The target was a Surface-adhesin protein E-like domain-containing protein from unclassified Nitrospira.

Target sequence: MSFSIRFCRRWPVACGSLFIALLVLSTSPASAEWVEVGTTDEATVYADPATIQRKGDTVKMWHLHNFKTAQTVLKKSYLSSRSQDEYDCTEDRHRARASTSFSGSMGSGKVRSSYSIKGKWEPVPLGTVTHSLWKVACEKQ

Starting nanobody, numbered sequentially along the chain: QVQLVESGGGLVQAGGSLRLSCAASGSIRYPRVMGWYRQAPGKQRELVAAIDYNGETDYADSVKGRFTLSRDNAKNTVYLQMNSLKPEDTAVYYCNVDTYTDYWGQGTQVTVSS

Modelled complex:
């Protein structure tokens, strides 16, 4: 059958690499791309639609804050954070469920903090980046 | 709108104790760090103690071993237990909540008499 040696010849310097990275695949741009939803004073905010998980009338989705300048808190610096919110698509509400901070931009680098949140349901304010995230999660226009 | 309600300040003799509390109300989604700063007359505001959502703390060197910070995530409330108070601890103490936007309390006076 297909042998890893044959794949090594397709990767001139990666003969020791066992990965046939190209084994794949059709790329799906929608599943691989962050969707910019707005900018705040501190960050550009992106949705990750590939992380949408629907359960009944609610939806969980991850989004990212990519900070314009390094944030330093408790002697740790970070350039981005990834957070999961849960959205109520029948009433305009959301709640926080998780957050992870990263030393690099766009979720790169080392994890600086990570925590789970038992957030309360809060209204989604009109005209906010949160409202844009809600529209993406709930697939509204 | 986030509002911070501070309590527990007052006048105390040196060597005494006080417990400050700060309750945050309003729409708080990612209360990453909560803590206390203080400002004595004619001085810059300085960090006293801060605590993240997981309970990791940072203290000013001048208060280590004497002050203990704790938080109740369900109530969005932090508590500062201040023991072995010194006249140098006299200041207005301000609650701070960091949720990507800093929120500040009105301040509560702590006065330590000799």
């Amino acid at each position: 059958m297909s042998f890893s040696i044959r794949f090594c010849r397709r990767w001139p310097v990666a003969c020791g690499s066992l990965f046939i990275a190209l084994l794949v695949l059709s790329t799906s741009p929608a599943s691989a791309e962050w969707v910019e939803v707005g900018t705040t004073d501190e960050a550009t905010v992106y949705a990750d639609p590939a992380t949408i998980q629907r359960k009944g009338d609610t939806v969980k989705m991850w989004h990212l804050h990519n900070f314009k300048t390094a944030q330093t808190v408790l002697k740790k610096s970070y350039l981005s954070s990834r957070s999961q919110d849960e959205y109520d698509c029948t009433e305009d509400r959301h709640r926080a469920r998780a957050s992870t901070s990263f030393s690099g931009s766009m979720g790169s680098g080392k994890v600086r903090s990570s925590y789970s949140i038992k957030g309360k349901w809060e209204p989604v304010p009109l005209g906010t980046v949160t409202h844009s995230l809600w529209k993406v999660a709930c697939e509204k226009q | 709108q986030v509002q911070l309600v501070e309590s527990g300040g007052g006048l105390v003799q040196a060597g005494g104790s006080l417990r400050l509390s700060c309750a945050a109300s309003g729409s708080i989604r990612y209360p990453r760090v909560m803590g206390w700063y203080r400002q004595a007359p004619g001085k810059q505001r300085e960090l006293v103690a801060a605590i993240d959502y997981n309970g990791e703390t940072d203290y000013a060197d001048s208060v280590k071993g004497r002050f203990t910070l704790s938080r109740d995530n369900a109530k969005n409330t932090v508590y500062l237990q201040m023991n072995s108070l010194k006249p140098e601890d006299t200041a207005v103490y301000y609650c701070n909540v960091d949720t990507y936007t800093d929120y500040w309390g009105q301040g509560t006076q702590v006065t330590v008499s000799s």

All structures and effects on binding described here were computed predictions, presumably reasonable but never measured.

The first design, with the replacement Y30K in the binder's CDR1, greatly underperformed the starting nanobody in silico. Y30 had rested against the target's S83, A96, S99 and I117 and hydrogen-bonded to D85. With lysine, the complex could not be modelled reliably. Even with an acidic residue nearby, a flexible, charged chain was probably a poor substitute for the ring.

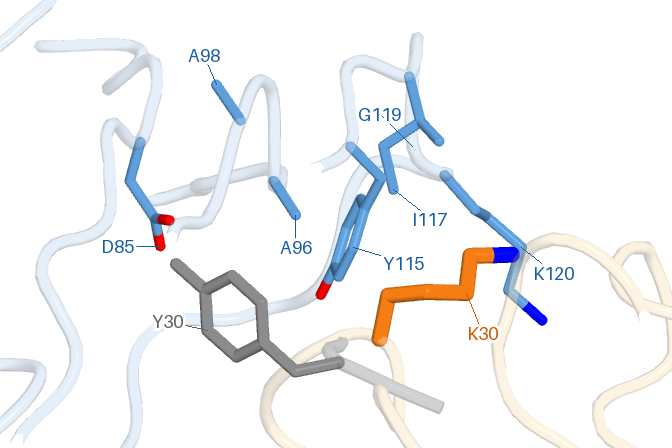
Y30K is shown near target D85, A96, Y115 and I117, with the old side chain gray, the new one orange and target residues blue. In every panel, a dashed line is a polar contact in that particular model; the description keeps to bonds found in a majority of the models.

D58P, in CDR2, was strongly disfavored by the calculation. The binder's aspartate had formed a salt bridge with target K75, and the proline variant found no dependable placement. Proline removed the charge and constrained the backbone, either of which might have been responsible.

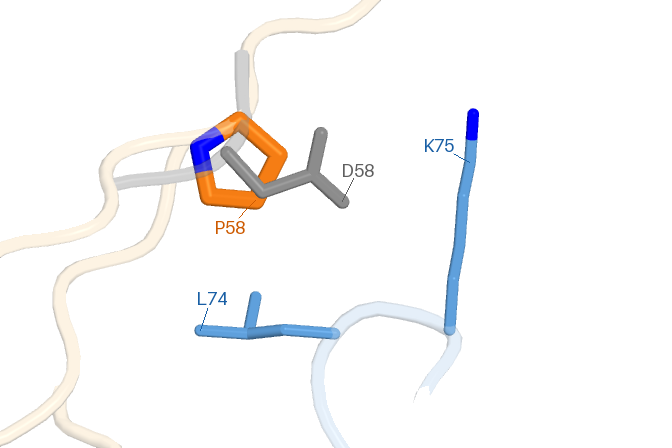
D58P is shown with target L74 and K75.

With E56Y, also in CDR2, the modelled interaction got weaker. The glutamate had paired with target K76, a salt bridge that neutral tyrosine could not reproduce. The binding mode became uncertain, suggesting that this lysine was better met by an acid than by a ring.

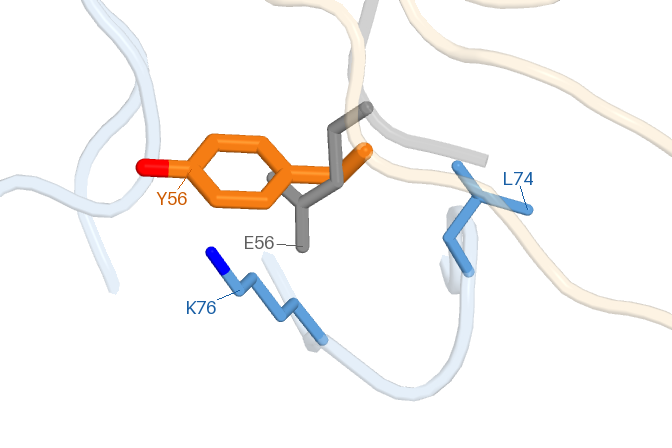
E56Y is shown beside target L74 and K76.

The CDR3 replacement T101K outperformed the starting nanobody in silico and was carried forward in the running best. Threonine had made no consistent contact, whereas the longer lysine reached E42 in a target loop. Opposite charges plausibly helped, although no salt bridge was evident. The gain came despite the loss of a hydrogen bond between binder Y100 and target S81.

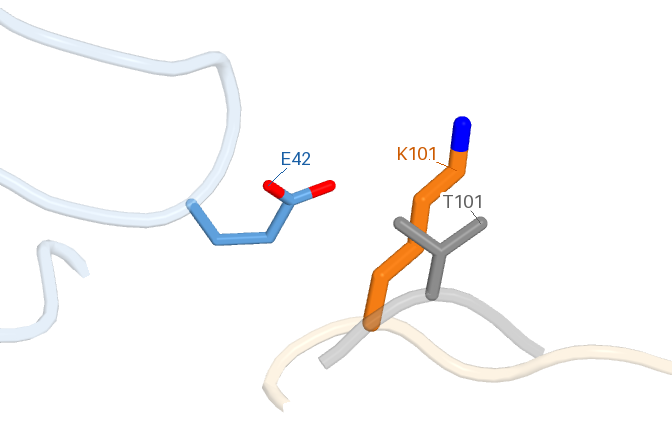
T101K is shown with target E42.

Y53R, in CDR2, was far inferior to the running best by the score. The tyrosine had lain against target Y115, and arginine left the docking unresolved. Its charged, mobile side chain presumably could not replace the contact between aromatic residues.

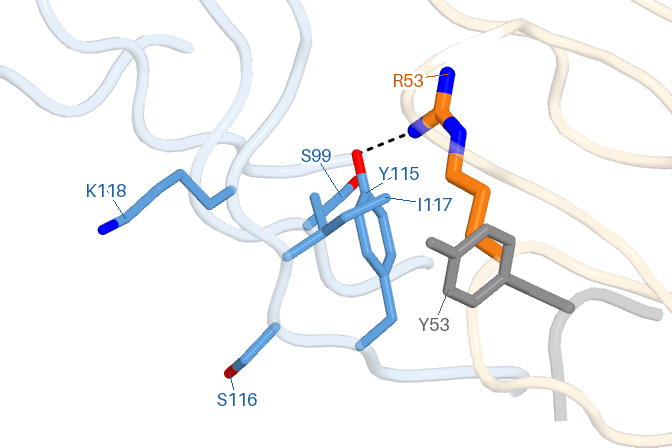
Y53R is shown near target Y115, I117 and K118.

D58S made the modelled interaction much weaker. Binder D58 had touched target L74 and K75 and formed a salt bridge with the latter, but serine gave no trustworthy complex. Since serine lacked proline's backbone constraint, the lost negative charge became the likelier explanation for both results.

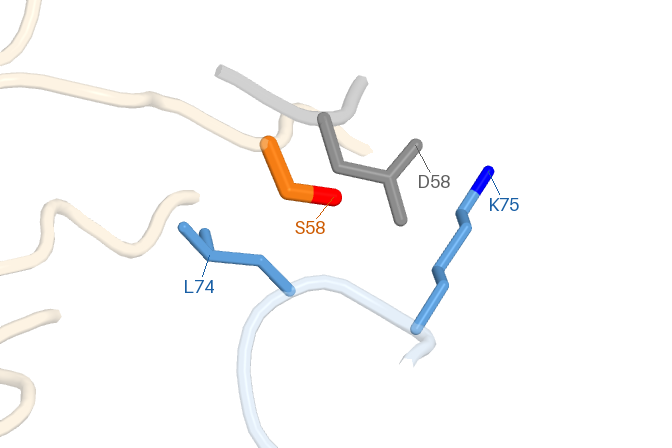
D58S is shown beside target L74 and K75.

The calculation heavily disfavored D52P in CDR2. The aspartate had leaned on target L74, and the proline variant could not be placed with confidence. That modest contact hardly explained so large a loss; proline may have distorted the binder's loop.

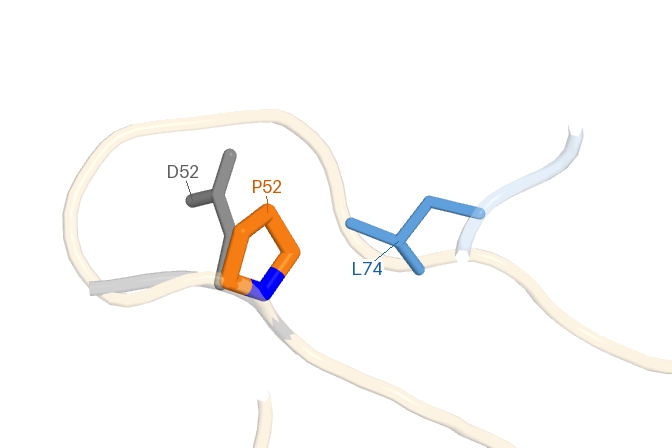
D52P, laid onto the earlier design's pose, is shown with target L74.

N54R, further along CDR2, underperformed by a wide margin in silico. Asparagine had hydrogen-bonded to the backbone of target S114, and no clear binding mode survived its replacement. Arginine could also donate hydrogen bonds, but was probably too long for this close approach to a strand.

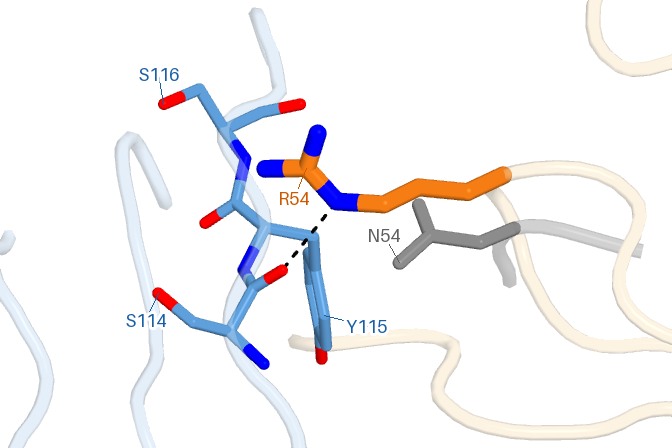
N54R is shown near target S114, Y115 and S116.

Y30F proved far superior by the score and joined T101K in the running best. Removing the hydroxyl cost the hydrogen bond to target D85, and the ring left S83 and A96 to sit against S99, Y115 and I117. Binder R29 gained contact with target A96, while binder D52 now touched and hydrogen-bonded to target Y115. The binder's R32, Y100 and K101 lost their contacts with target Y115, H65 and E42, respectively. Taken with Y30K, this suggested that the site preferred a nonpolar ring, which could settle in without having to accommodate a polar tip.

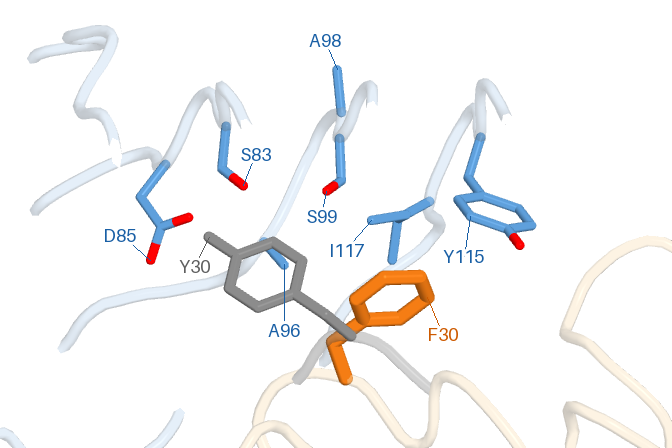
Y30F is shown among target D85, A96, S99, Y115 and I117.

With Y53H, the modelled interaction weakened sharply. In the running best, binder Y53 lay against target Y115 and I117 and hydrogen-bonded to the backbone of K118. Histidine yielded no reliable arrangement, so aromatic character alone seemed insufficient: its smaller, more polar ring probably lacked tyrosine's surface and reach.

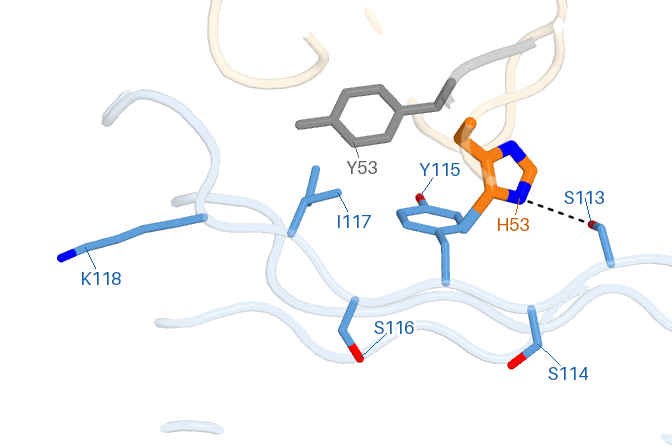
Y53H is shown near target Y115, I117 and K118.

S27G, in CDR1, performed about as well as the running best in silico and was not retained. Serine had hydrogen-bonded to target E122, which glycine only grazed, while binder Y100 regained contact with target H65. The serine's bond appeared dispensable, or its loss was offset.

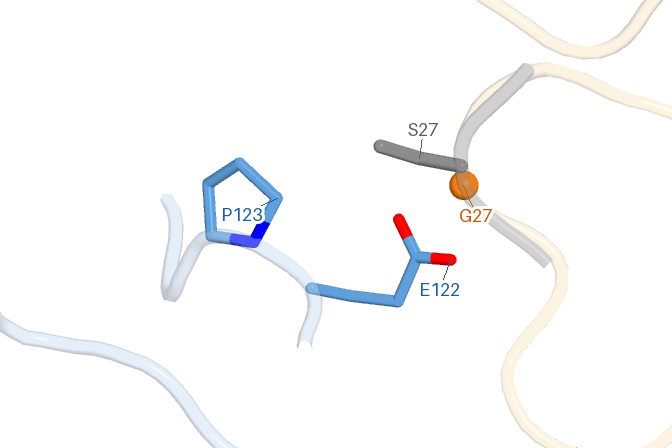
S27G is shown with target E122 and P123.

Y53E was markedly disfavored by the calculation. Glutamate removed the ring that had met target Y115 and I117, along with the hydroxyl available to the K118 backbone, and the docking became uncertain. Arginine, histidine and glutamate had now all fared badly, pointing to a need for tyrosine's shape and chemistry rather than either charge.

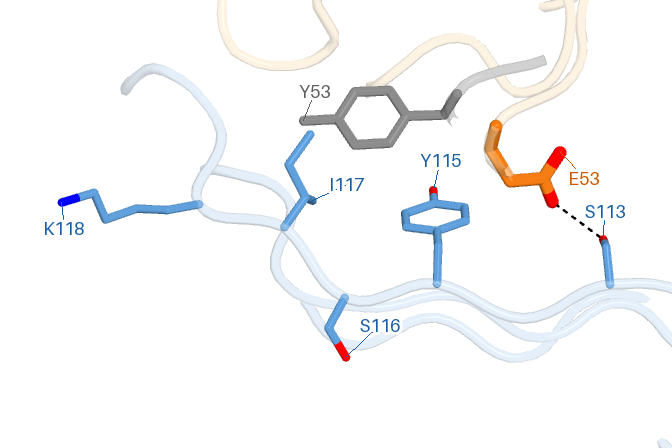
Y53E is shown beside target Y115, I117 and K118.

A50L, in CDR2, was greatly inferior by the score. Alanine had only brushed target L74, and leucine did no more. Instead the binder shifted, and its R29 lost a salt bridge with target D85 and contacts with H94 and A96. The added bulk apparently disturbed the fit, with consequences as far away as CDR1.

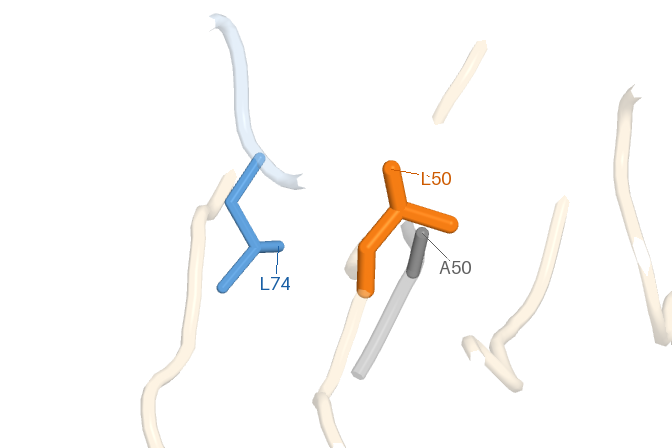
A50L is shown with target L74.

Y100F, in CDR3, left the modelled interaction essentially unchanged, and the running best kept its tyrosine. That residue had touched target F67 and hydrogen-bonded to S81, S83 and S99. Phenylalanine gave up those bonds but rested against F67 and S81, suggesting that the hydroxyl offered little net benefit.

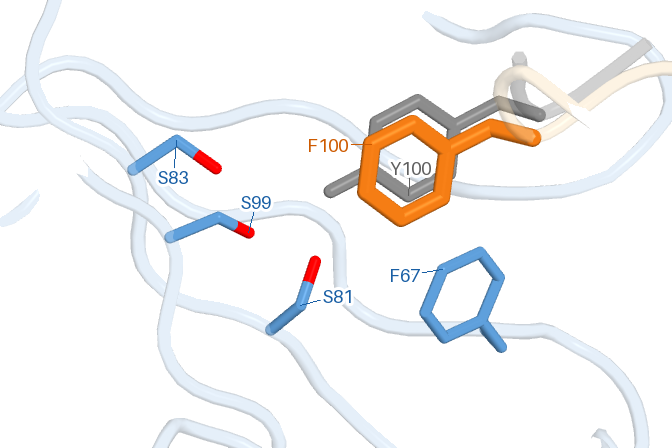
Y100F is shown among target F67, S81, S83 and S99.

N54D substantially underperformed the running best in silico. Binder N54 had touched target Y115 as well as bonding to the S114 backbone, and aspartate produced no convincing complex. Being nearly the same size, it probably fell short because it added a charge and could not donate a hydrogen bond.

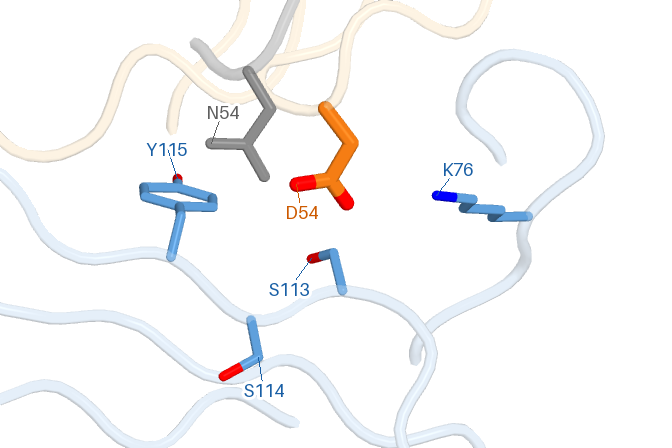
N54D is shown near target K76, S114 and Y115.

The modelled interaction was also much weaker with N54L, for which the binder's position could not be established. Leucine might have covered target Y115, but its side chain could not hydrogen-bond to S114. All the replacements at this position were consistent with a requirement for a short, neutral hydrogen-bond donor.

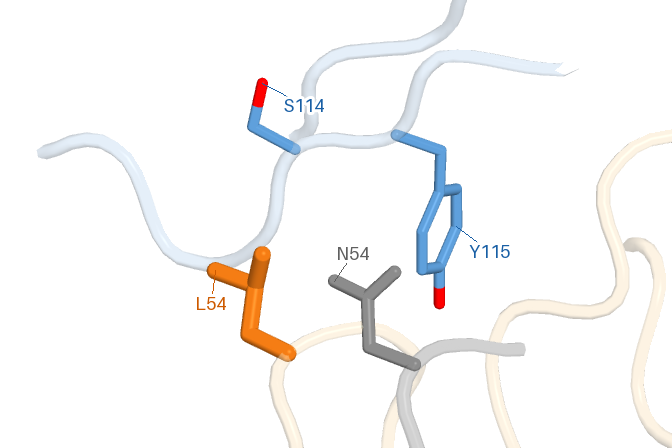
N54L is shown with target S114 and Y115.

D98Y, in CDR3, was favored by the calculation and became part of the running best. Aspartate had scarcely reached target V73, whereas tyrosine lay against it and hydrogen-bonded to Q71 and Y78. A ring with a polar tip seemed well matched to this mixed surface. Binder R32 exchanged its hydrogen bond to target Y78 for one to S99, and the backbone of binder I28 and R29 took over from S27 in bonding to target E122.

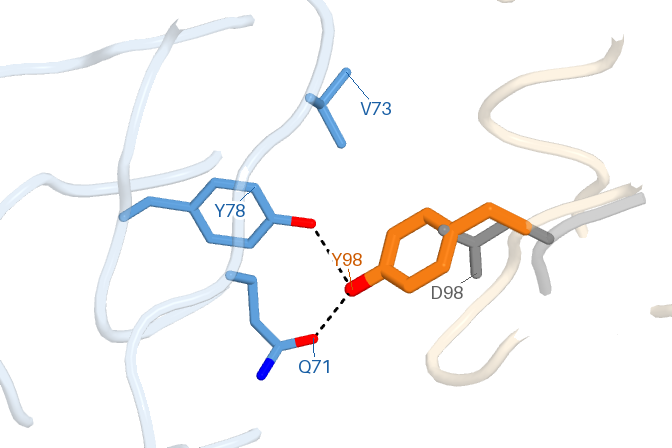
D98Y is shown with target Q71, V73 and Y78.

The best design overall combined Y30F, D98Y and T101K. It far outperformed the starting nanobody in silico, and its interface was predicted with confidence.

Final sequence: QVQLVESGGGLVQAGGSLRLSCAASGSIRFPRVMGWYRQAPGKQRELVAAIDYNGETDYADSVKGRFTLSRDNAKNTVYLQMNSLKPEDTAVYYCNVYTYKDYWGQGTQVTVSS

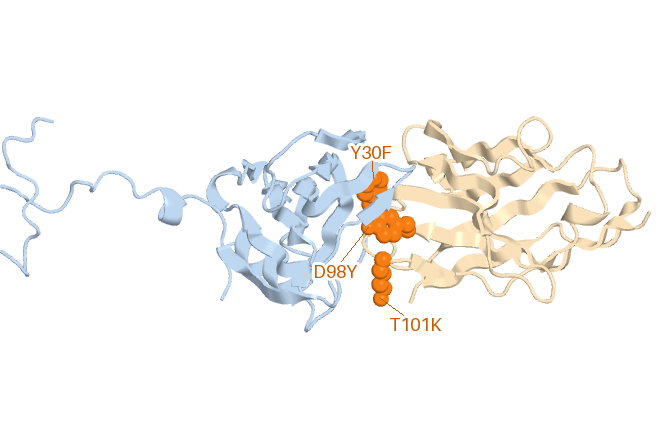
The final complex is shown with the target pale blue, the binder pale orange and the side chains that differ from the start as orange spheres.

Against this target, the predictions favored aromatic side chains on the strands. Binder position 30 did best with phenylalanine against target S99, Y115 and I117. Tyrosine suited binder position 53, beside target Y115, I117 and the K118 backbone, and position 98, beside target Q71, V73 and Y78. Either ring served at binder position 100, next to target F67.

The favored polar contacts were equally specific: asparagine at binder position 54 for the target's S114 backbone, acids at 56 and 58 for target K76 and K75, and lysine at 101, which was again touching target E42 in the final model. Binder R29 also paired with target D85, though it was never replaced.

The calculations argued against removing those CDR2 acids, putting charge at binder positions 30, 53 or 54, substituting histidine at 53 or leucine at 54, introducing proline at 52 or 58, and enlarging A50 to leucine. They also suggested judging hydrogen bonds individually, since those from the binder's side chains at 27, 30 and 100 could be given up without a net predicted cost.